# Edits to a minibinder against a Chryseobacterium adhesin E-like protein

The target was a surface-adhesin protein E-like domain-containing protein from the Chryseobacterium group, of which this sequence may represent one domain.

Target sequence: MNKLLLASGLFIFSFSCAQDWKYIFENNTDTFYYKPNTENTAWIKVISSKTEYYPKTSTGLKIIDGYTLTLWKFDCENKKAGLLQRNVYSKEDNFLASLQQNKHVVEMAYAIPDTLGEGFFNVFCNNDYQ

Starting binder, a helical 94-residue miniprotein: SDKEEVRELLEEVREKLEEIQERLEEIQEELEESGESFEEADTEEARRLREEFAFLQQIRQKLAIMLVTLRLNSTPRLSKLMKEIREEMESIRQ

This is the structural model for those sequences.
């Protein structure tokens, strides 16, 4: 029936409702954006004038004006989150560094009240974009 | 309190990262003083230094991941946002 094909077209729009980065909050130095990924993971983008990373070709910490993309795993039942990946970019979008953690051994930490971690947890687990 | 425990652990992680950074610098300087690239493994001592360097880079990666997590749990969000909300609402009132 042709009506089932039209309904599948609407479903395709629903599946592609993944949005561009959504602003969630900011402080004096950092601006935070959010994008869902999988059922229990999401990306956080942090734009910061004090973006930190450890370059592979250097022994020292570097601080730049740039941004990071971090992939977080969430456990909504136990109020925990853990970092799976951190990518660092310059303002010019040059890839500078990546840190990855084995998803099977990721250390999960409690989202402590009144912190940024609670903010990310509420956005992901409760759709609370405050 | 939980926030104090996070701050103490964050300071411990930062201290360990500094120690690792200093040791990595020592190893790199020592290998460069031999006048050879990192690829030339002529001696047992140079091999041991390269192995230590690689190991410390792995530990540094794990600590850097932990530091990101700890910073999120030590950065006040609600008090700053509440101040900003209060200022916005006051600017709207007559």
């Amino acid at each position: 029936m042709n009506k089932l094909l039209l309904a599948s077209g609407l479903f395709i729009f629903s599946f592609s409702c993944a949005q561009d980065w959504k602003y969630i909050f900011e402080n004096n130095t950092d601006t935070f954006y959010y994008k869902p990924n999988t059922e229990n993971t999401a990306w956080i983008k942090v734009i910061s004038s004090k973006t930190e990373y450890y370059p592979k070709t250097s022994t020292g910490l570097k601080i730049i004006d740039g941004y990071t993309l971090t992939l977080w795993k969430f456990d909504c039942e136990n109020k925990k989150a853990g970092l799976l990946q951190r990518n660092v970019y310059s303002k010019e979008d040059n890839f500078l560094a990546s840190l990855q953690q084995n998803k099977h051994v990721v250390e999960m930490a409690y989202a402590i009240p009144d912190t940024l971690g609670e903010g990310f947890f509420n956005v992901f687990c409760n759709n609370d974009y405050q | 309190s939980d926030k104090e425990e996070v701050r103490e652990l964050l300071e411990e992680v930062r201290e360990k990262l500094e120690e690792i950074q200093e040791r990595l610098e020592e190893i790199q300087e020592e290998l460069e003083e031999s006048g050879e690239s990192f690829e030339e493994a002529d001696t047992e001592e140079a091999r041991r230094l390269r192995e230590e360097f690689a190991f410390l880079q792995q530990i540094r990666q794990k600590l850097a991941i932990m530091l990101v997590t700890l910073r999120l749990n030590s950065t006040p969000r609600l008090s700053k946002l509440m101040k900003e909300i209060r200022e916005e609402m006051e600017s709207i009132r007559q």

The site included target strand residues E52, W72, L83, R86, L99 and Q101, the loops Y54–L61 and A109–T115, and the helical stretch L116–F120. All structures and binding effects described here were computed, not measured. Each design was made from, and compared with, the best so far, called the working design.

## 1. Q28H

Introduced into the starting binder, Q28H produced no net change in predicted binding. In the binder's first helix, Q28 had rested against target T59, whereas histidine found no steady partner. Binder L24 and R60 also lost contacts with T59, suggesting that these interactions contributed little. The edit was not kept.

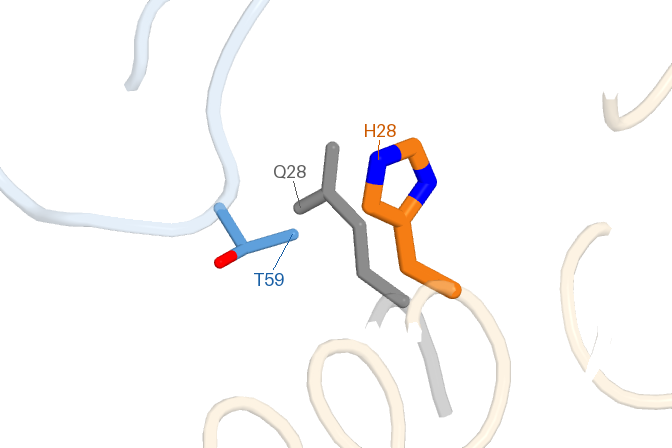
Q28H beside target T59, with the old side chain in gray, the new one in orange and target residues in blue. Only one of the repeated predictions is pictured each time, with dashes for its possible hydrogen bonds; the text follows the consensus of the predictions, so the two can differ.

## 2. R77I

R77I moved predicted binding neither up nor down. The arginine, in a binder loop, had made no steady target contact, and the isoleucine variant could not be placed with confidence, leaving little to interpret. Arginine was retained.

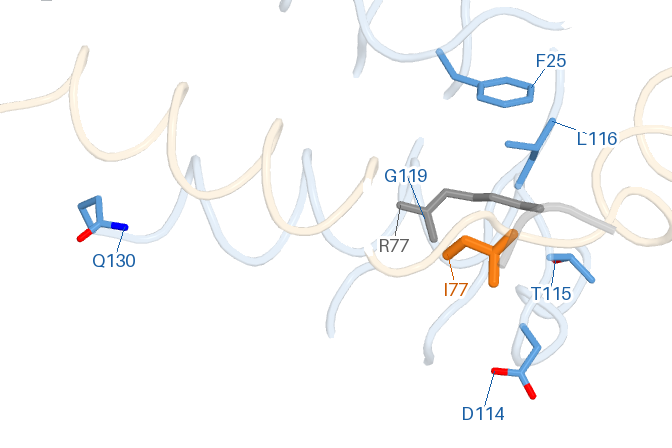
R77I with target F25, D114, T115, L116, G119 and Q130.

## 3. L72N

Set against the working design, the L72N variant was predicted to bind less well. In the second helix, binder L72 had nestled against target W72, L116 and F120. The variant had no reliable pose, but asparagine's polar amide was probably a poor match for this hydrophobic patch. The edit was discarded.

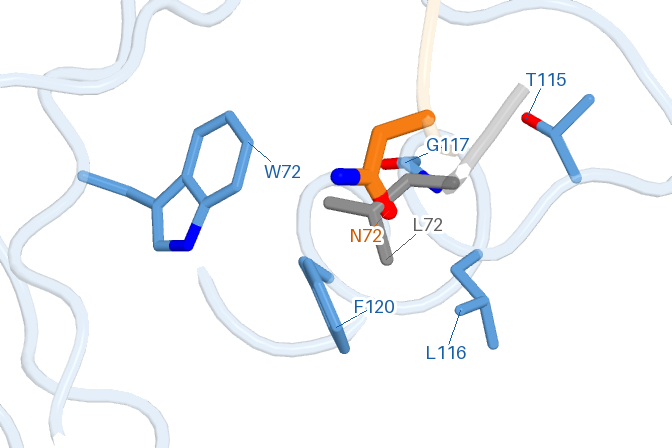
L72N with target W72, T115, L116, G117 and F120.

## 4. R14Y

R14Y produced a gain in predicted binding and entered the working design. Neither arginine nor tyrosine at this first-helix position touched the target consistently, so direct contacts did not explain the gain.

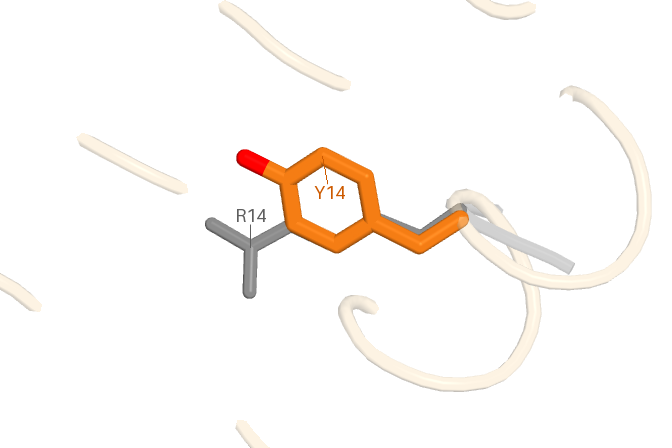
R14Y, with no target residue near enough to be drawn.

## 5. K3E

K3E pushed predicted binding downward. Near the start of the first helix, binder K3 had lain against target I112 and hydrogen-bonded to the backbone of P113. Glutamate did neither, and may have been disfavored near the acidic target D114. Binder L17, Q21 and L24 also lost contacts, while L10 and Y14 reached target Y54. Lysine was retained.

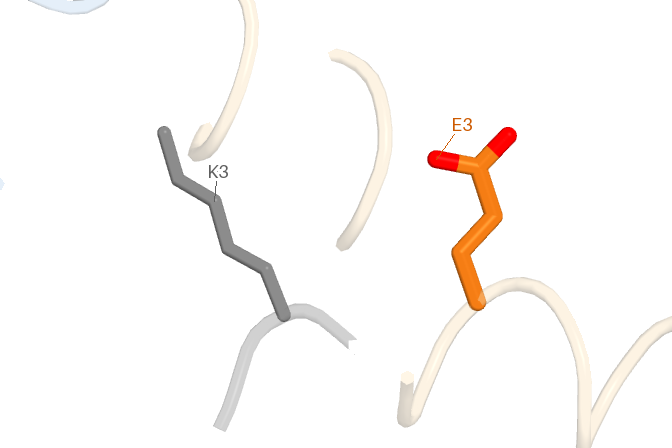
K3E, with the old binder overlaid on the new pose and no target residue within drawing range.

## 6. R71E

The R71E variant was indistinguishable from the working design in predicted binding. Reversing this second-helix charge removed a salt bridge to target E52. The pose shifted, however, and binder R7 paired with E52 instead, which may have compensated. Binder L10 and Y14 gained contacts as K3, L17 and Q21 lost theirs. The edit was not adopted.

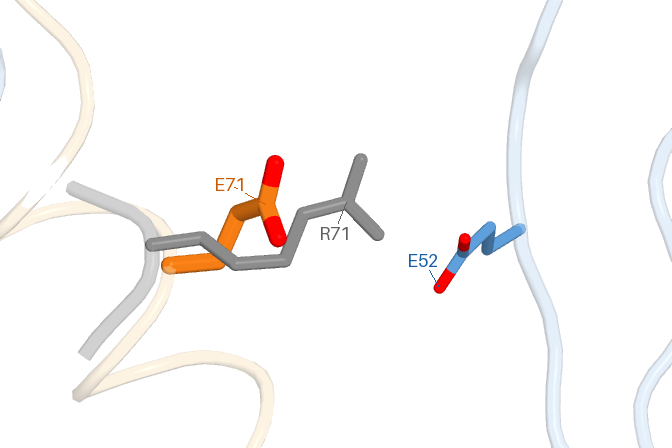
R71E beside target E52.

## 7. L17S

In the working design, L17S caused a large loss in predicted binding and left the pose uncertain. Binder L17, in the first helix, had met the ring of target Y54 with a nonpolar surface that serine lacks. Because design 6 had lost that contact harmlessly, leucine may also have supported the binder's own helix. Leucine was kept.

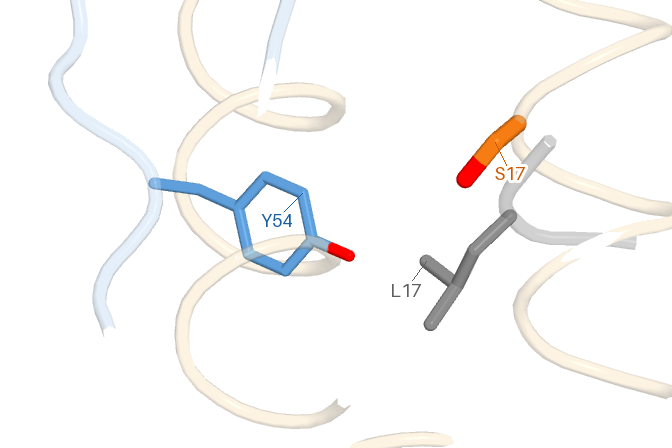
L17S beside target Y54, with the variant overlaid on the earlier pose.

## 8. V68D, L72Y and N73L

Together, V68D, L72Y and N73L drove predicted binding sharply down, and no dependable pose emerged. In the second helix, binder V68 had contacted target W72 and L83, and N73 had contacted I112. Binder L72 had combined hydrophobic packing with backbone hydrogen bonds to target L116 and G117. Burying aspartate or crowding in tyrosine could each have been costly, but the effects could not be separated. All three edits were dropped.

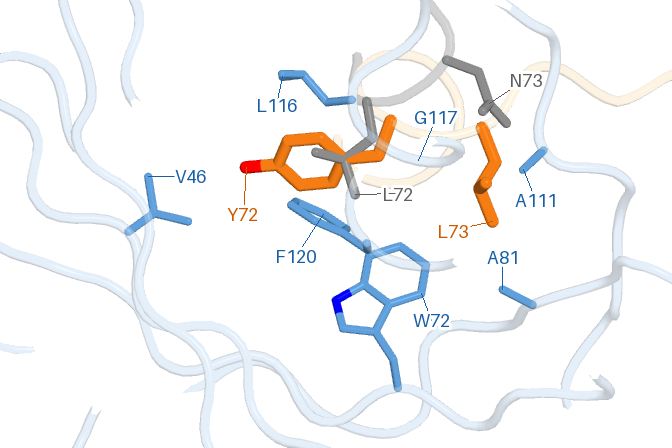
L72Y and N73L with target V46, W72, A81, A111, L116, G117 and F120.

## 9. N73L, T75F and R77V

The variant carrying N73L, T75F and R77V was far inferior in predicted binding and could not be positioned reliably. In the working design, binder N73 had touched target I112, and the following loop had lain along the target: T75 shared a backbone hydrogen bond with L116, and R77 met T115, L116 and G119. Three hydrophobic replacements may have disturbed this fit, although none could be blamed individually. None was kept.

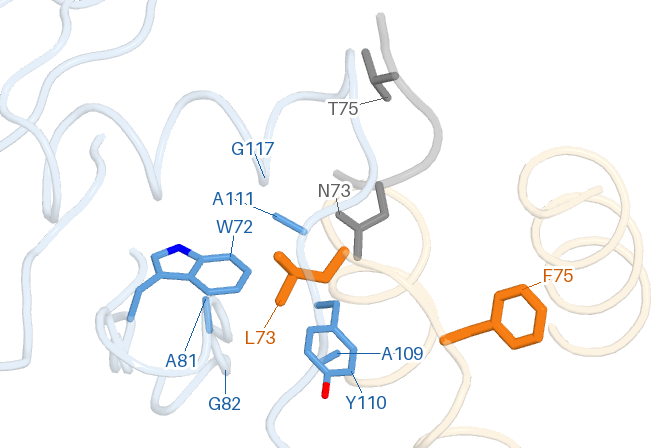
N73L and T75F with target W72, A81, G82, A109, Y110, A111 and G117.

## 10. Q21I

Q21I produced a steep fall in predicted binding, with no trustworthy pose. In the first helix, binder Q21 had sat against target G60. A rigid, branched, nonpolar side chain may have fitted poorly beside the exposed polar backbone of that loop. The edit was discarded.

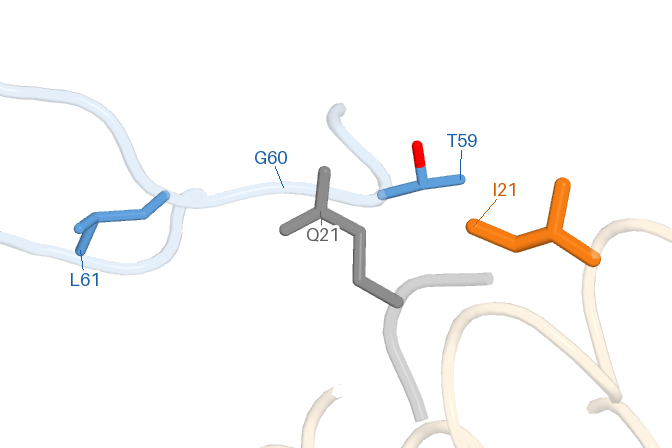
Q21I with target T59, G60 and L61, the variant overlaid on the earlier pose.

## 11. L72T

L72T pushed predicted binding upward and was carried forward. Like leucine, threonine contacted target W72, L116 and F120 and made backbone hydrogen bonds with L116 and G117. Nearby, binder A64 gained target L99, and V68 exchanged target W72 for R86. Unlike asparagine, threonine offers a methyl group to the hydrophobic patch, and its small size may have let the helix settle more favorably.

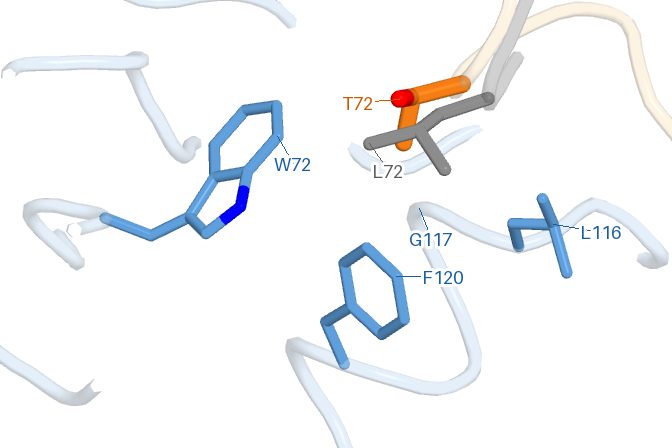
L72T with target W72, L116, G117 and F120.

## 12. K80D

Compared with the working design, the K80D variant showed no difference in predicted binding. Neither residue at this third-helix position engaged the target steadily, which probably explained the tolerance of a charge reversal. A new hydrogen bond from binder R77 to the backbone of target Q130 brought no evident benefit. Lysine was retained.

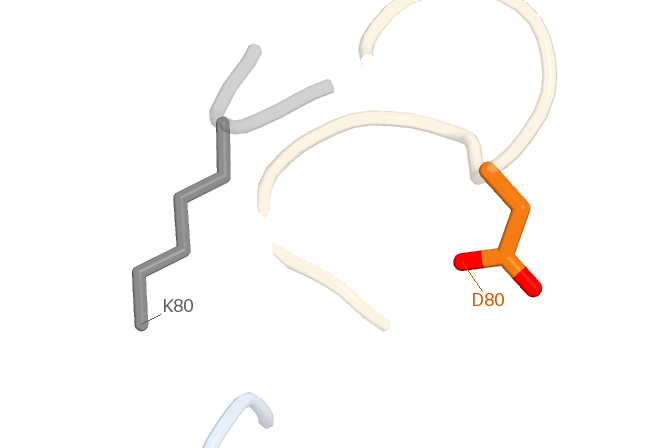
K80D, with the old binder overlaid on the new pose and no target residue close enough to show.

## 13. T69V

Introducing T69V improved predicted binding, and the edit was kept. In the second helix, binder T69 had only grazed target W72, L83 and A109, whereas valine settled against W72. Exchanging a hydroxyl for a methyl preserves shape and probably suited this nonpolar surface. The first helix also changed partners: L10 and Y14 engaged the target's Y54–S58 loop, while K3, Q21 and L24 lost contacts.

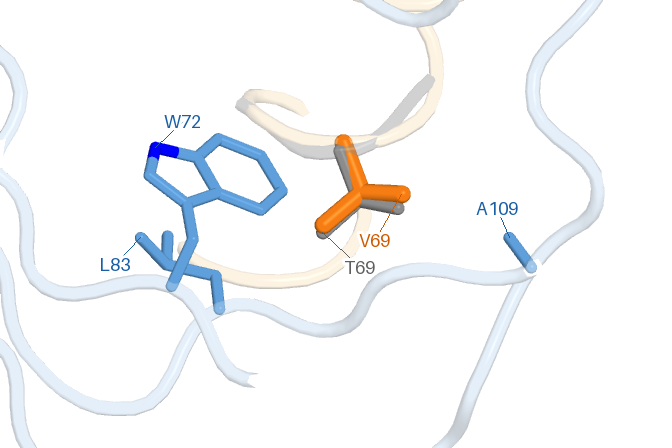
T69V with target W72, L83 and A109.

## 14. K3Q, Q21S and L78D

In combination, K3Q, Q21S and L78D raised predicted binding, and all three were carried forward. Binder K3 and Q21 had by then lacked steady contacts. The neutral Q3 hydrogen-bonded to the backbone of target P113 and touched T115, while the small S21 skimmed Y54, S58 and G60. In the binder loop, L78 had brushed target E26, but aspartate had no steady partner. Binder Y14 switched from the target loop to a hydrogen bond with E52, and L17 replaced L10 against Y54. No single edit could be credited.

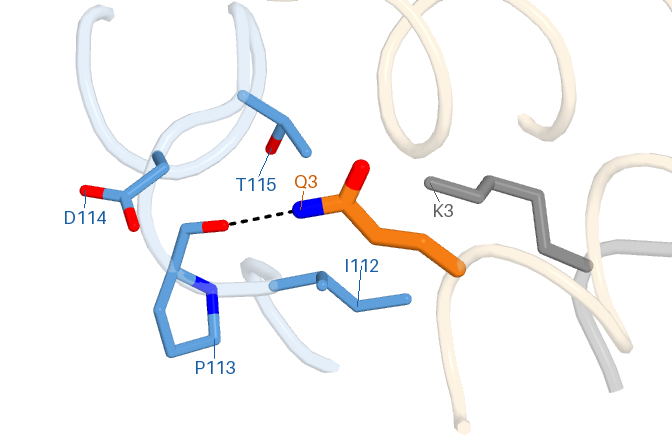
K3Q with target I112, P113, D114 and T115, the old binder overlaid on the new pose.

## 15. P76D

The P76D variant fell below the working design in predicted binding. Binder P76 had only lightly touched target N27 and D114–L116, and aspartate made no steady contact. Neighboring binder T75 lost its packing and backbone hydrogen bond with target L116, and V69 moved from target W72 to L83. Proline's rigidity may have held the loop in place, or aspartate may have been repelled by target D114. Proline was kept.

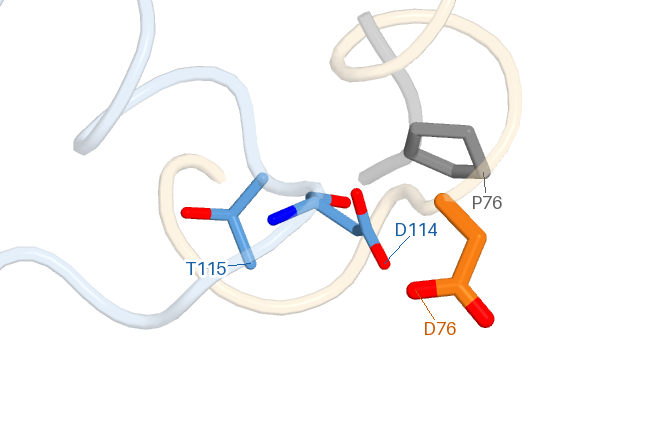
P76D with target D114 and T115.

## 16. L17F, Q57F and N73T

Introduced together, L17F, Q57F and N73T produced a large loss in predicted binding and a shifted pose. Binder F17 still met target Y54. In the second helix, F57 touched target K56 but could not reproduce glutamine's hydrogen bonds to the K56 and T57 backbone. Binder position 73 traded target I112 for A111 and a backbone hydrogen bond to T115. Binder Y14, L24 and Q28 also lost contacts. The missing polar interactions may have mattered, but no edit was isolated, and none was kept.

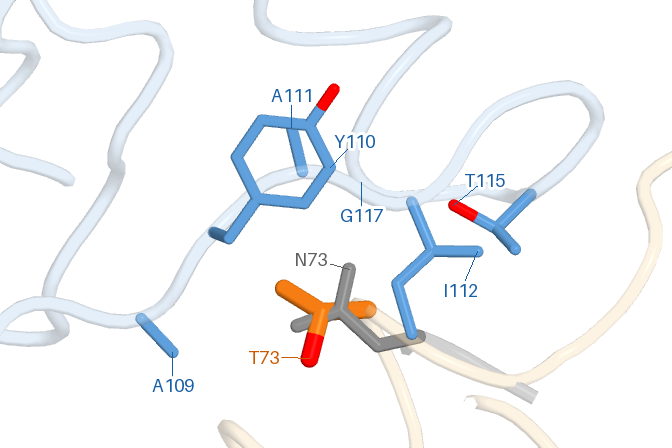
N73T with target A109, Y110, A111, I112, T115 and G117.

## The final design and the target's preferences

Design 14 was the best overall, carrying K3Q, R14Y, Q21S, T69V, L72T and L78D. It was predicted to bind far better than the starting binder, with a confidently modelled interface.

Final sequence: SDQEEVRELLEEVYEKLEEISERLEEIQEELEESGESFEEADTEEARRLREEFAFLQQIRQKLAIMLVVLRTNSTPRDSKLMKEIREEMESIRQ

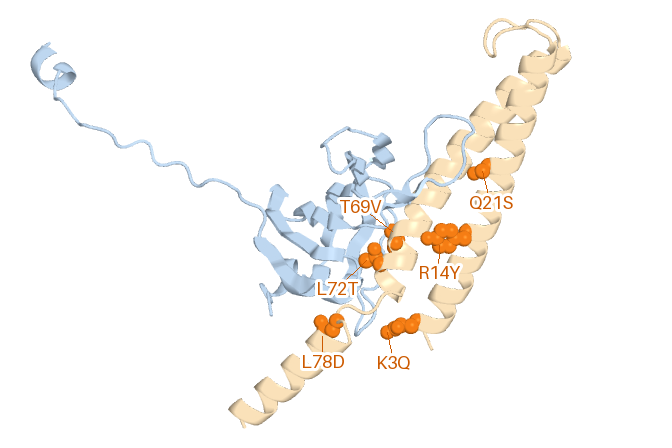
The final complex, with the target in pale blue, the binder in pale orange and side chains that differ from the start as orange spheres.

The predictions favored compact side chains with nonpolar surface along the binder's second helix. V68, V69 and T72 covered target W72 and its neighbors L83, L116 and F120, while A64 and I65 met L99. Valine was preferred to threonine at 69, and threonine to leucine at 72. The adjoining binder loop fared best with P76 retained, and with T75 and R77 bonding backbone to backbone with target L116 and D114.

Around the target's Y54 loop, the favored design had leucine at 17, a small polar residue at 21, and Q57 and R60 as hydrogen-bond donors to the backbone. Tyrosine was preferred at 14, where it ultimately bonded to target E52, and Q3 reached the P113 backbone. Binder positions 28, 71 and 80 tolerated the replacements tried.

The predictions argued against acidic residues at binder positions 3 and 76, serine at 17, isoleucine at 21 and asparagine at 72. Combined edits that placed aspartate at 68 or aromatic rings at 57, 72 or 75 were also disfavored, although their individual effects remained unresolved.